Q: The target is a catechol 2,3-dioxygenase-like lactoylglutathione lyase family enzyme.

Target sequence: MITGMTIATAWVLDQESAKRFYTEKLGFEVRTDTTVGDFRWLTVGAKNQPDLELTLMEPKPPSLDPESAEQVRALVAKGVLGAGVFSTDDCHATYRELSARGVTFLQEPTNRPYGIEALLRDDSGNWYSLNQPHEQLDTDAEWGECIET

Starting minibinder: SNYLLWSDAELEELLKEKIQAAFDELDRKLAKTEAEAGNFSPSEVKQKKVQAYQEAFAAIQQASAFVSEVRRLQ

The two are predicted to dock like this:
């Protein structure tokens, strides 16, 4: 049985810019930041999720061969890659706070059947869903309303 | 129970050693693939190289995951 994911990858164009963005703008904390030669291994994580880290990885060897690295870099720069879903307890408050910090949002908080969702973009062009799951889902309701518990 | 008493400096040094080892092994695999390239199609050579990069990255991620687990349990 898979017991969890421990490291996920976010492809970033500039690791120092990404370090500042993910820690100062998004509130992640640095878990690992070490350099061997010209290779920097940089990971961040959410304070309340100590068992999952996000590596902020520049597309280059050894993570990718040179040709694939160039292709990934181009796709990140185009802004077309979705990089995941972040959770929040209060999407409107988080949206206001992150917007005040200068985070670009592609979608303001919107009430969806599954939660209140915003879409944000990181400094490299990756986009994320920011979702506040509804506490209780009443899918039997034909009204299209979210039932709050 | 937690028996691991590693300093942050020891854990960082271990991680750096594993990263360097992954680069050394990658270099070895790429050199072997080039030396044997005449036995394979261009497509097969490319795939062998891609696999070598995948294995190096996996090794680095595994070393980092181990260090993070030890740090968290201490």
């Amino acid at each position: 049985m898979i017991t969890g994911m421990t490291i996920a990858t976010a492809w970033v164009l500039d690791q120092e810019s990404a370090k500042r963005f993910y820690t100062e703008k998004l509130g992640f904390e640095v878990r690992t930041d070490t350099t061997v030669g010209d290779f920097r291994w940089l990971t961040v994580g959410a304070k309340n999720q100590p068992d999952l880290e996000l590596t902020l990885m520049e597309p280059k060897p050894p993570s990718l061969d040179p040709e694939s690295a160039e292709q990934v870099r181009a796709l990140v720069a185009k802004g077309v890659l979705g990089a995941g879903v972040f959770s929040t307890d209060d999407c409107h408050a988080t949206y206001r706070e992150l917007s005040a910090r200068g985070v670009t949002f592609l979608q303001e908080p919107t009430n969806r059947p599954y939660g209140i969702e915003a879409l944000l973009r990181d400094d490299s062009g990756n986009w994320y869903s920011l979702n506040q799951p509804h506490e209780q889902l009443d899918t039997d309701a034909e009204w299209g309303e979210c039932i709050e518990t | 129970s937690n028996y691991l008493l590693w300093s942050d400096a020891e854990l960082e040094e271990l991680l750096k050693e594993k990263i360097q080892a992954a680069f050394d092994e990658l270099d070895r695999k790429l050199a072997k693939t080039e030396a044997e390239a005449g036995n394979f199609s261009p497509s097969e050579v490319k795939q062998k190289k891609v696999q070598a990069y995948q294995e190096a990255f996996a090794a680095i991620q595994q070393a980092s995951a181990f260090v993070s687990e030890v740090r968290r349990l201490q």

A: Every structure and binding outcome here comes from prediction, and none is measured.

Q: What happens when the binder takes F23→M in helix 1 and V50→I in helix 2?

A: The modelled interface improves, and this variant becomes the running best. The flexible methionine keeps phenylalanine's contact with target F39 but loses target P62, while binder I19 gains target W41. Position 50 only grazes target D65, before and after. Neither mutation can be credited alone.

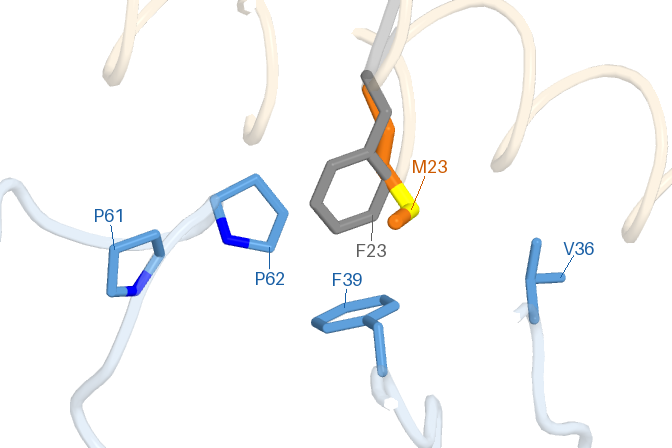
F23→M, with the old side chain gray, the new one orange, and target V36, F39, P61 and P62 blue. Throughout, dashed lines are the polar contacts of just the one model drawn; the text follows the consensus of the predictions, so the two can differ.

Q: What about adding A58→G and Q62→E in helix 2?

A: The pair is predicted to boost binding and joins the running best. Neither position holds a steady target contact, before or after. Binder E12 settles against target T34, but the contacts leave the gain largely unexplained.

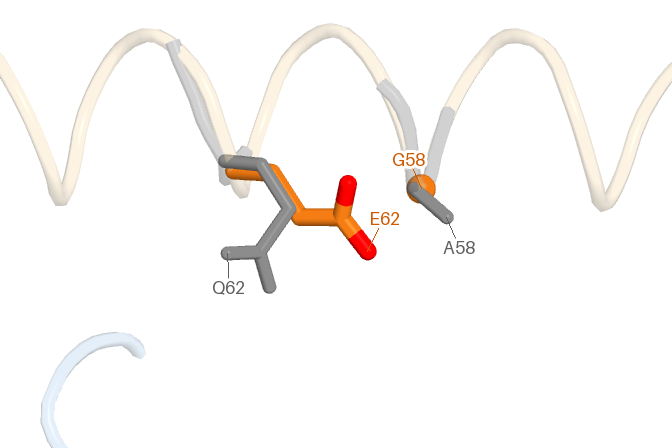
A58→G and Q62→E, with no target residue close enough to draw.

Q: How do I50→E and F57→S, both in helix 2, fare?

A: They come out behind in the prediction and are dropped. The F57 ring lies against target W11, W41, M57 and S63, whereas serine merely brushes S63. E50 also brings negative charge near target D65 and E67. Lost hydrophobic packing and charge repulsion could both contribute.

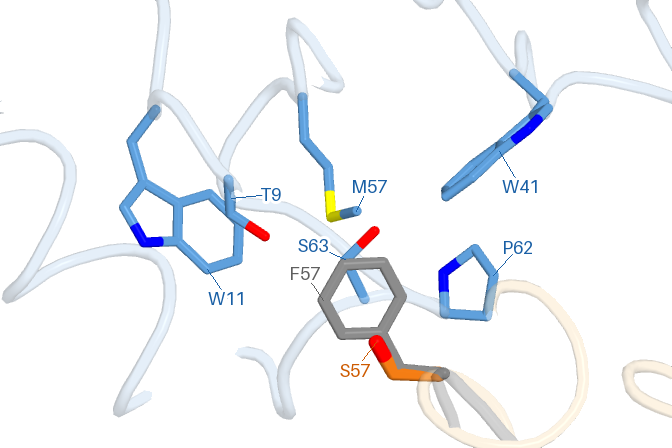
F57→S among target W11, W41, M57 and S63.

Q: And T33→I in helix 1 with P42→E in helix 2?

A: The prediction is about level, so the running best stays. Neither the old nor the new side chains engage the target steadily.

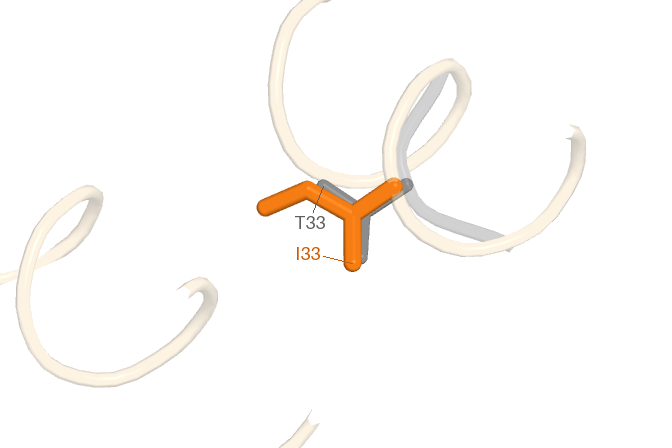
T33→I, with no target residue within drawing range.

Q: What do Y53→W and S64→T do in helix 2?

A: The modelled interface deteriorates sharply, and neither is kept. Tryptophan meets the same target residues as tyrosine: P61, P62, L64, D65 and P66. Threonine retains serine's hydrogen bond to target W41 and adds contact with target I7. Elsewhere, binder E12, F57 and R72 lose their packing against target T34, W11 and P50, respectively. Extra bulk at either site may shift the binder's seating.

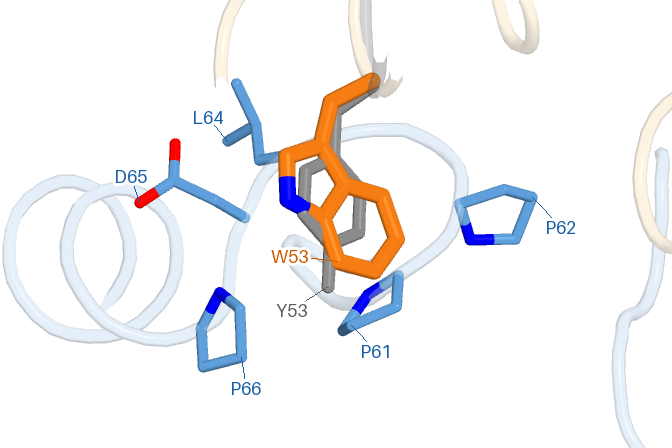
Y53→W beside target P61, P62, L64, D65 and P66.

Q: Suppose K18→E in helix 1 accompanies P42→E?

A: Predicted binding hardly changes, and the variant is set aside. Even with the charge reversed at 18, both positions remain without a steady target partner.

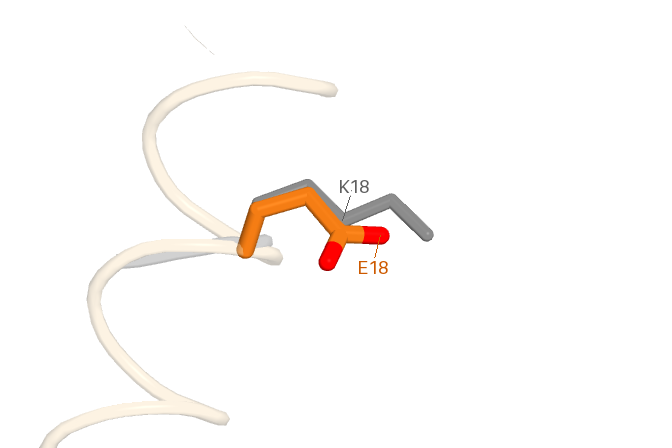
K18→E, with no target residue near enough to show.

Q: And K18→E with S43→E in helix 2?

A: This comes out roughly even in the prediction, leaving the running best in place. Neither site engages the target in either form. Binder F57 loses target W11, apparently at little cost.

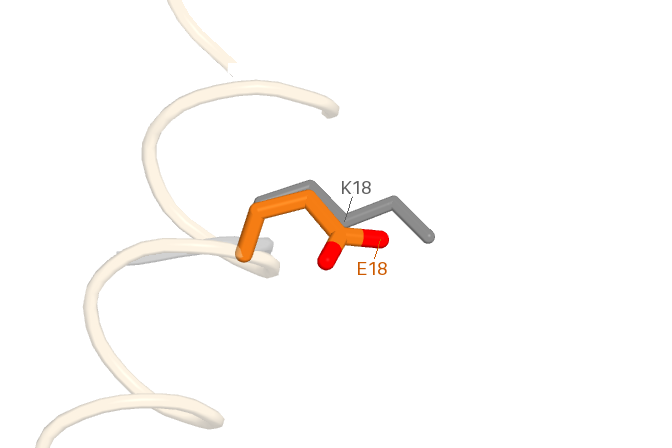
K18→E, with no target residue in drawing range.

Q: What follows from I60→P and R72→N in helix 2?

A: They are predicted to diminish binding greatly and are discarded. Isoleucine touches target F39 and W41, while proline keeps only W41. Asparagine loses arginine's contact with target D51 but stays on target P50, hydrogen bonding to its backbone. Binder F57 trades target W11 and W41 for F39 and P62, and binder Y53 loses target P66. Proline lacks the backbone hydrogen that a helix relies on, so distortion is a plausible cause.

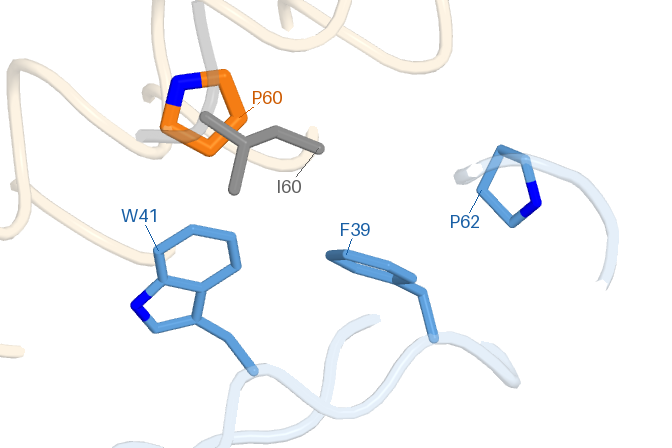
I60→P near target F39, W41 and P62.

Q: How about E12→S in helix 1 with Q61→N in helix 2?

A: The modelled interface deteriorates, so the running best stands. Serine gives up glutamate's hydrogen bond and packing with target T34. Asparagine, though shorter than glutamine, still touches target W41. The visible loss is at 12, but that does not establish the cause.

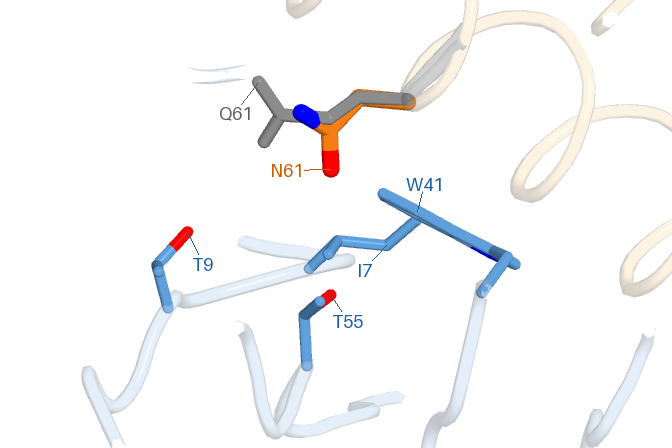
Q61→N with target I7, T9, W41 and T55.

Q: What if M23→F restores the original ring, alongside Q61→K?

A: Predicted binding holds about steady, and neither is adopted. Phenylalanine keeps methionine's current contacts with target V36 and F39 and adds target P62. Lysine stays on target W41 and also reaches target I7. Added contacts bring no clear gain, and methionine looks replaceable at 23.

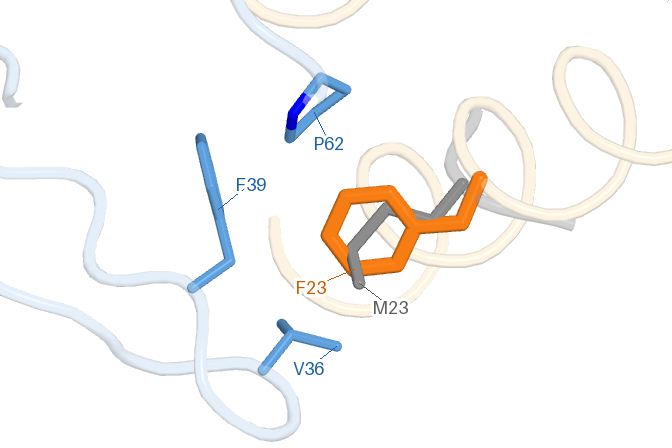
M23→F beside target V36, F39 and P62.

Q: Where do L26→N in helix 1 and R71→D in helix 2 land?

A: About level in the prediction, so the running best is unchanged. Leucine's contact with target P62 fades to a graze, and aspartate loses arginine's hydrogen bond to the target R31 backbone. Both interactions seem dispensable here.

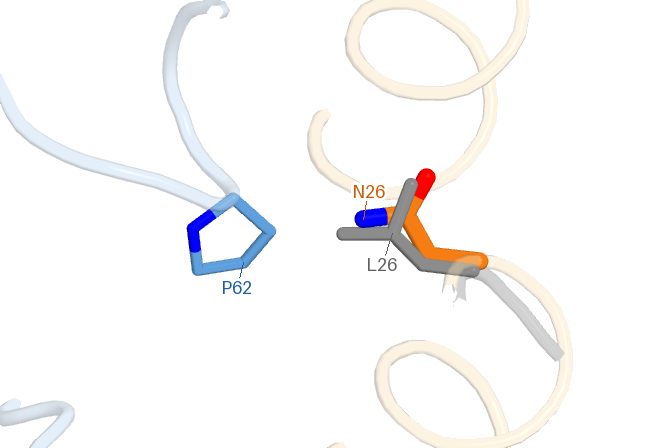
L26→N next to target P62.

Q: What about S7→T, in a loop, with E12→D?

A: The modelled interface is about as good as before, and the pair is not carried forward. Position 7 has no steady partner either way, while the shorter aspartate loses the hydrogen bond and packing with target T34. Since that loss is tolerated, Q61→N becomes the likelier culprit in the E12→S variant.

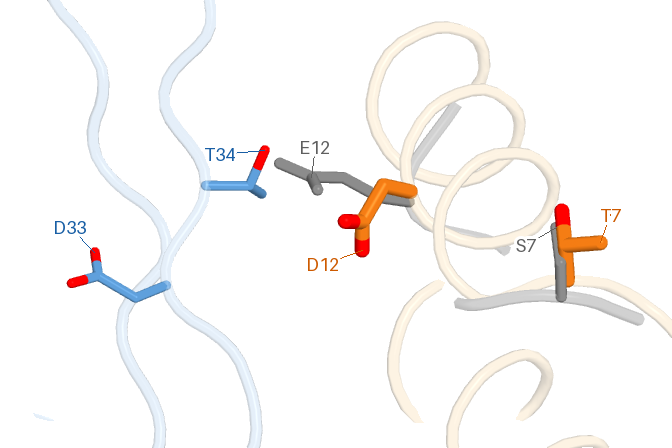
E12→D and S7→T, shown with target D33 and T34.

Q: How does helix 2 take F57→L and I60→K?

A: The variant comes out far behind in the prediction and is dropped. Leucine keeps only target M57, losing the ring's contacts with target W11, W41 and S63. Lysine still lies against target F39 and W41, but puts a charge where isoleucine offers a nonpolar surface. Binder E12 also lets go of target T34. Poorer coverage of the aromatic patch is a likely explanation.

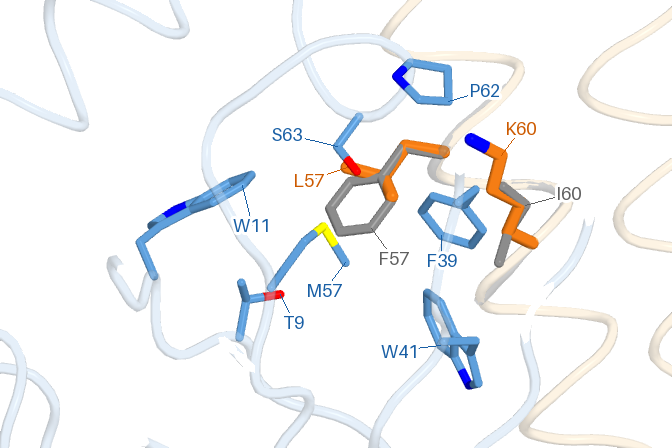
F57→L and I60→K among target W11, F39, W41, M57 and S63.

Q: And K16→R in helix 1 with A65→L in helix 2?

A: Together they are predicted to diminish binding, so neither stays. Arginine keeps lysine's contact with target V36, adds target T34 and hydrogen bonds to the target T35 backbone. Leucine rests on target I7, which alanine only skims. However, binder I19, F57 and R72 lose target W41, W11 and P50, respectively. The larger side chains may gain locally at the expense of the overall fit.

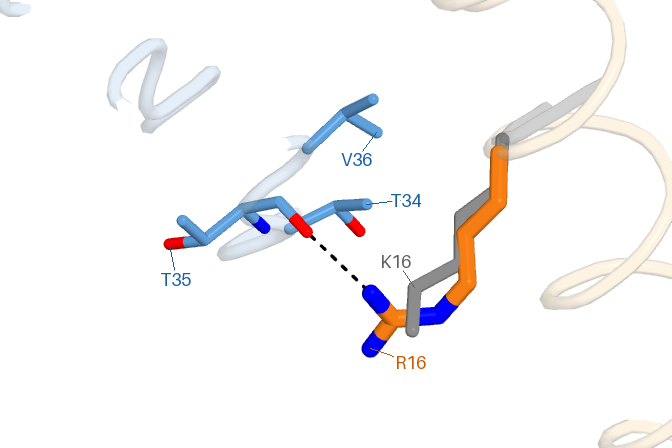
K16→R alongside target T34, T35 and V36.

Q: What does pairing S7→T with M23→I do?

A: It makes little difference to predicted binding, and the running best remains. Position 7 still has no steady contact. Isoleucine only brushes target V36, F39 and P62, where methionine sits against the first two, so looser packing at 23 seems tolerable.

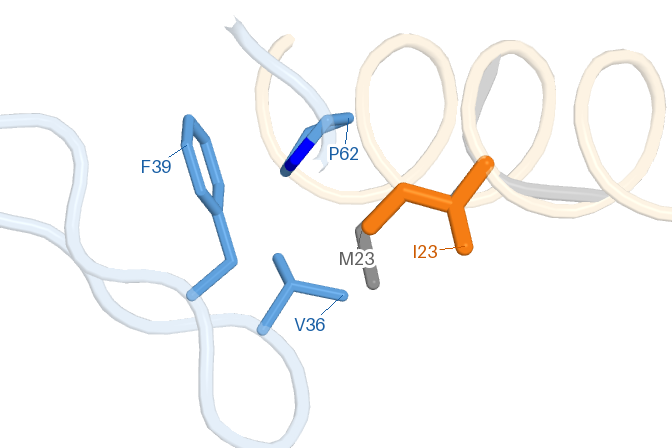
M23→I near target V36, F39 and P62.

Q: How do Q61→Y and S64→T fare together?

A: The modelled interface deteriorates severely, and both are discarded. Tyrosine keeps glutamine's contact with target W41, adds target I7 and T55, and hydrogen bonds to target T9. Threonine again keeps the bond to target W41 and reaches target I7. Binder E12 and R72 lose packing against target T34 and P50, just as in the other S64→T variant. That casts suspicion on threonine's extra methyl group, although it is never tested alone.

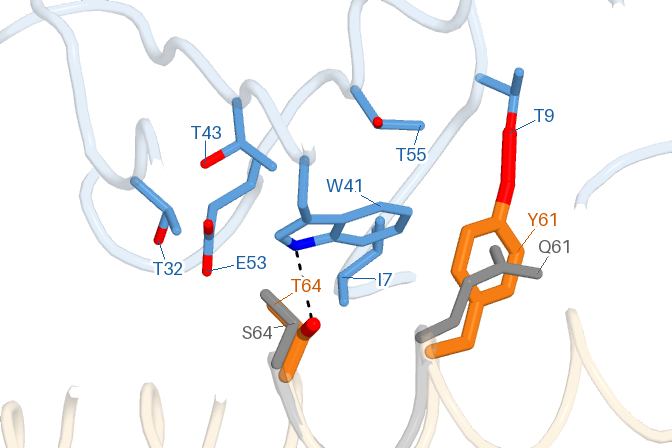
S64→T and Q61→Y among target I7, T9, W41 and T55.

Q: What about I50→V with R71→Q?

A: The prediction is essentially a tie, so the running best is retained. Valine grazes target D65 as isoleucine does. Glutamine drops the hydrogen bond to the target R31 backbone, again with no evident penalty.

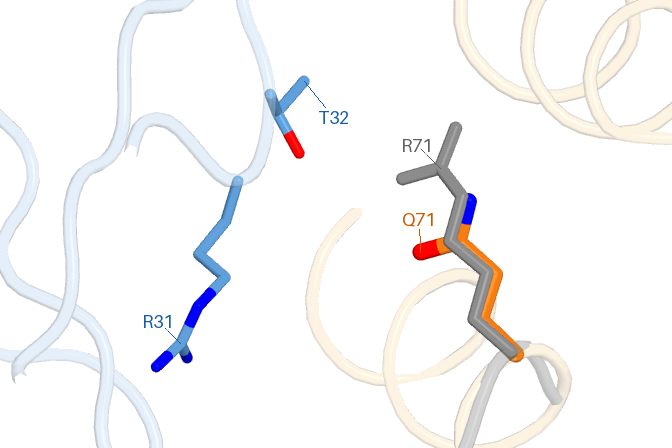
R71→Q beside target R31 and T32.

Q: And M23→A with R72→L?

A: This variant comes out behind in the prediction and is not kept. Alanine loses methionine's contacts with target V36 and F39, and binder I19 slips off target W41. Leucine preserves arginine's contacts with target P50 and D51, but removes a positive charge near that aspartate. Either mutation could be responsible.

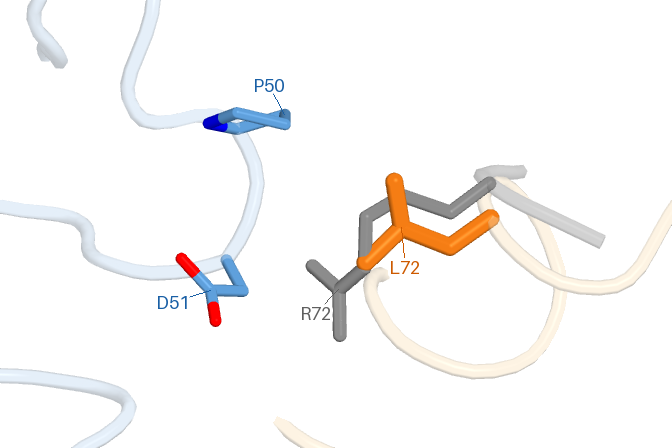
R72→L next to target P50 and D51.

Q: Which design is best overall?

A: The one carrying F23→M, V50→I, A58→G and Q62→E. It comes out far ahead of the start in the prediction, with a confidently modelled interface.

Final sequence: SNYLLWSDAELEELLKEKIQAAMDELDRKLAKTEAEAGNFSPSEVKQKKIQAYQEAFGAIQEASAFVSEVRRLQ

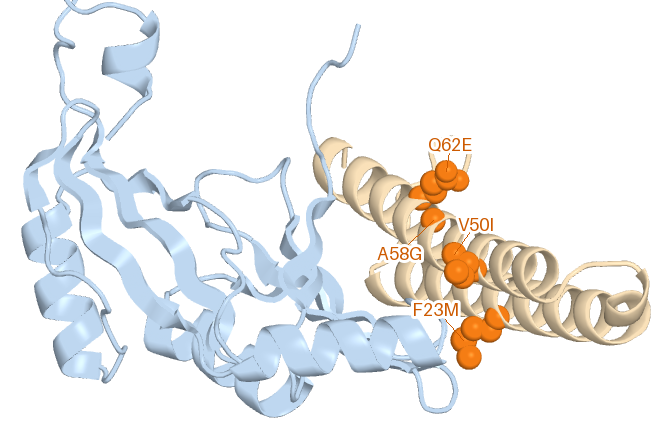
The whole final complex, with the target pale blue, the binder pale orange and the side chains that differ from the start as orange spheres.

Q: What does this target want from a binder?

A: The predictions favor nonpolar cover for the target's strands, with an aromatic F57 against target W11, W41 and M57, and aliphatic I19 and I60 against target F39 and W41. Around that core, binder Y53 lies along the target stretch from P61 to P66, and a small S64 hydrogen bonds to target W41. Position 61 seems to suit long, slender glutamine or lysine, and 23 a hydrophobic side chain larger than alanine.

The hydrogen bonds from binder E12 and R71 appear optional. Binder K46 forms a salt bridge with target E67, and binder S68 a hydrogen bond with target E53, but like I19 they are never varied.

Because the mutations come in pairs, individual blame is an inference. Still, the predictions favor avoiding smaller side chains at 57, proline or charge at 60, an acid at 50, and extra bulk at 53, 64 or 65, even when it adds local contacts.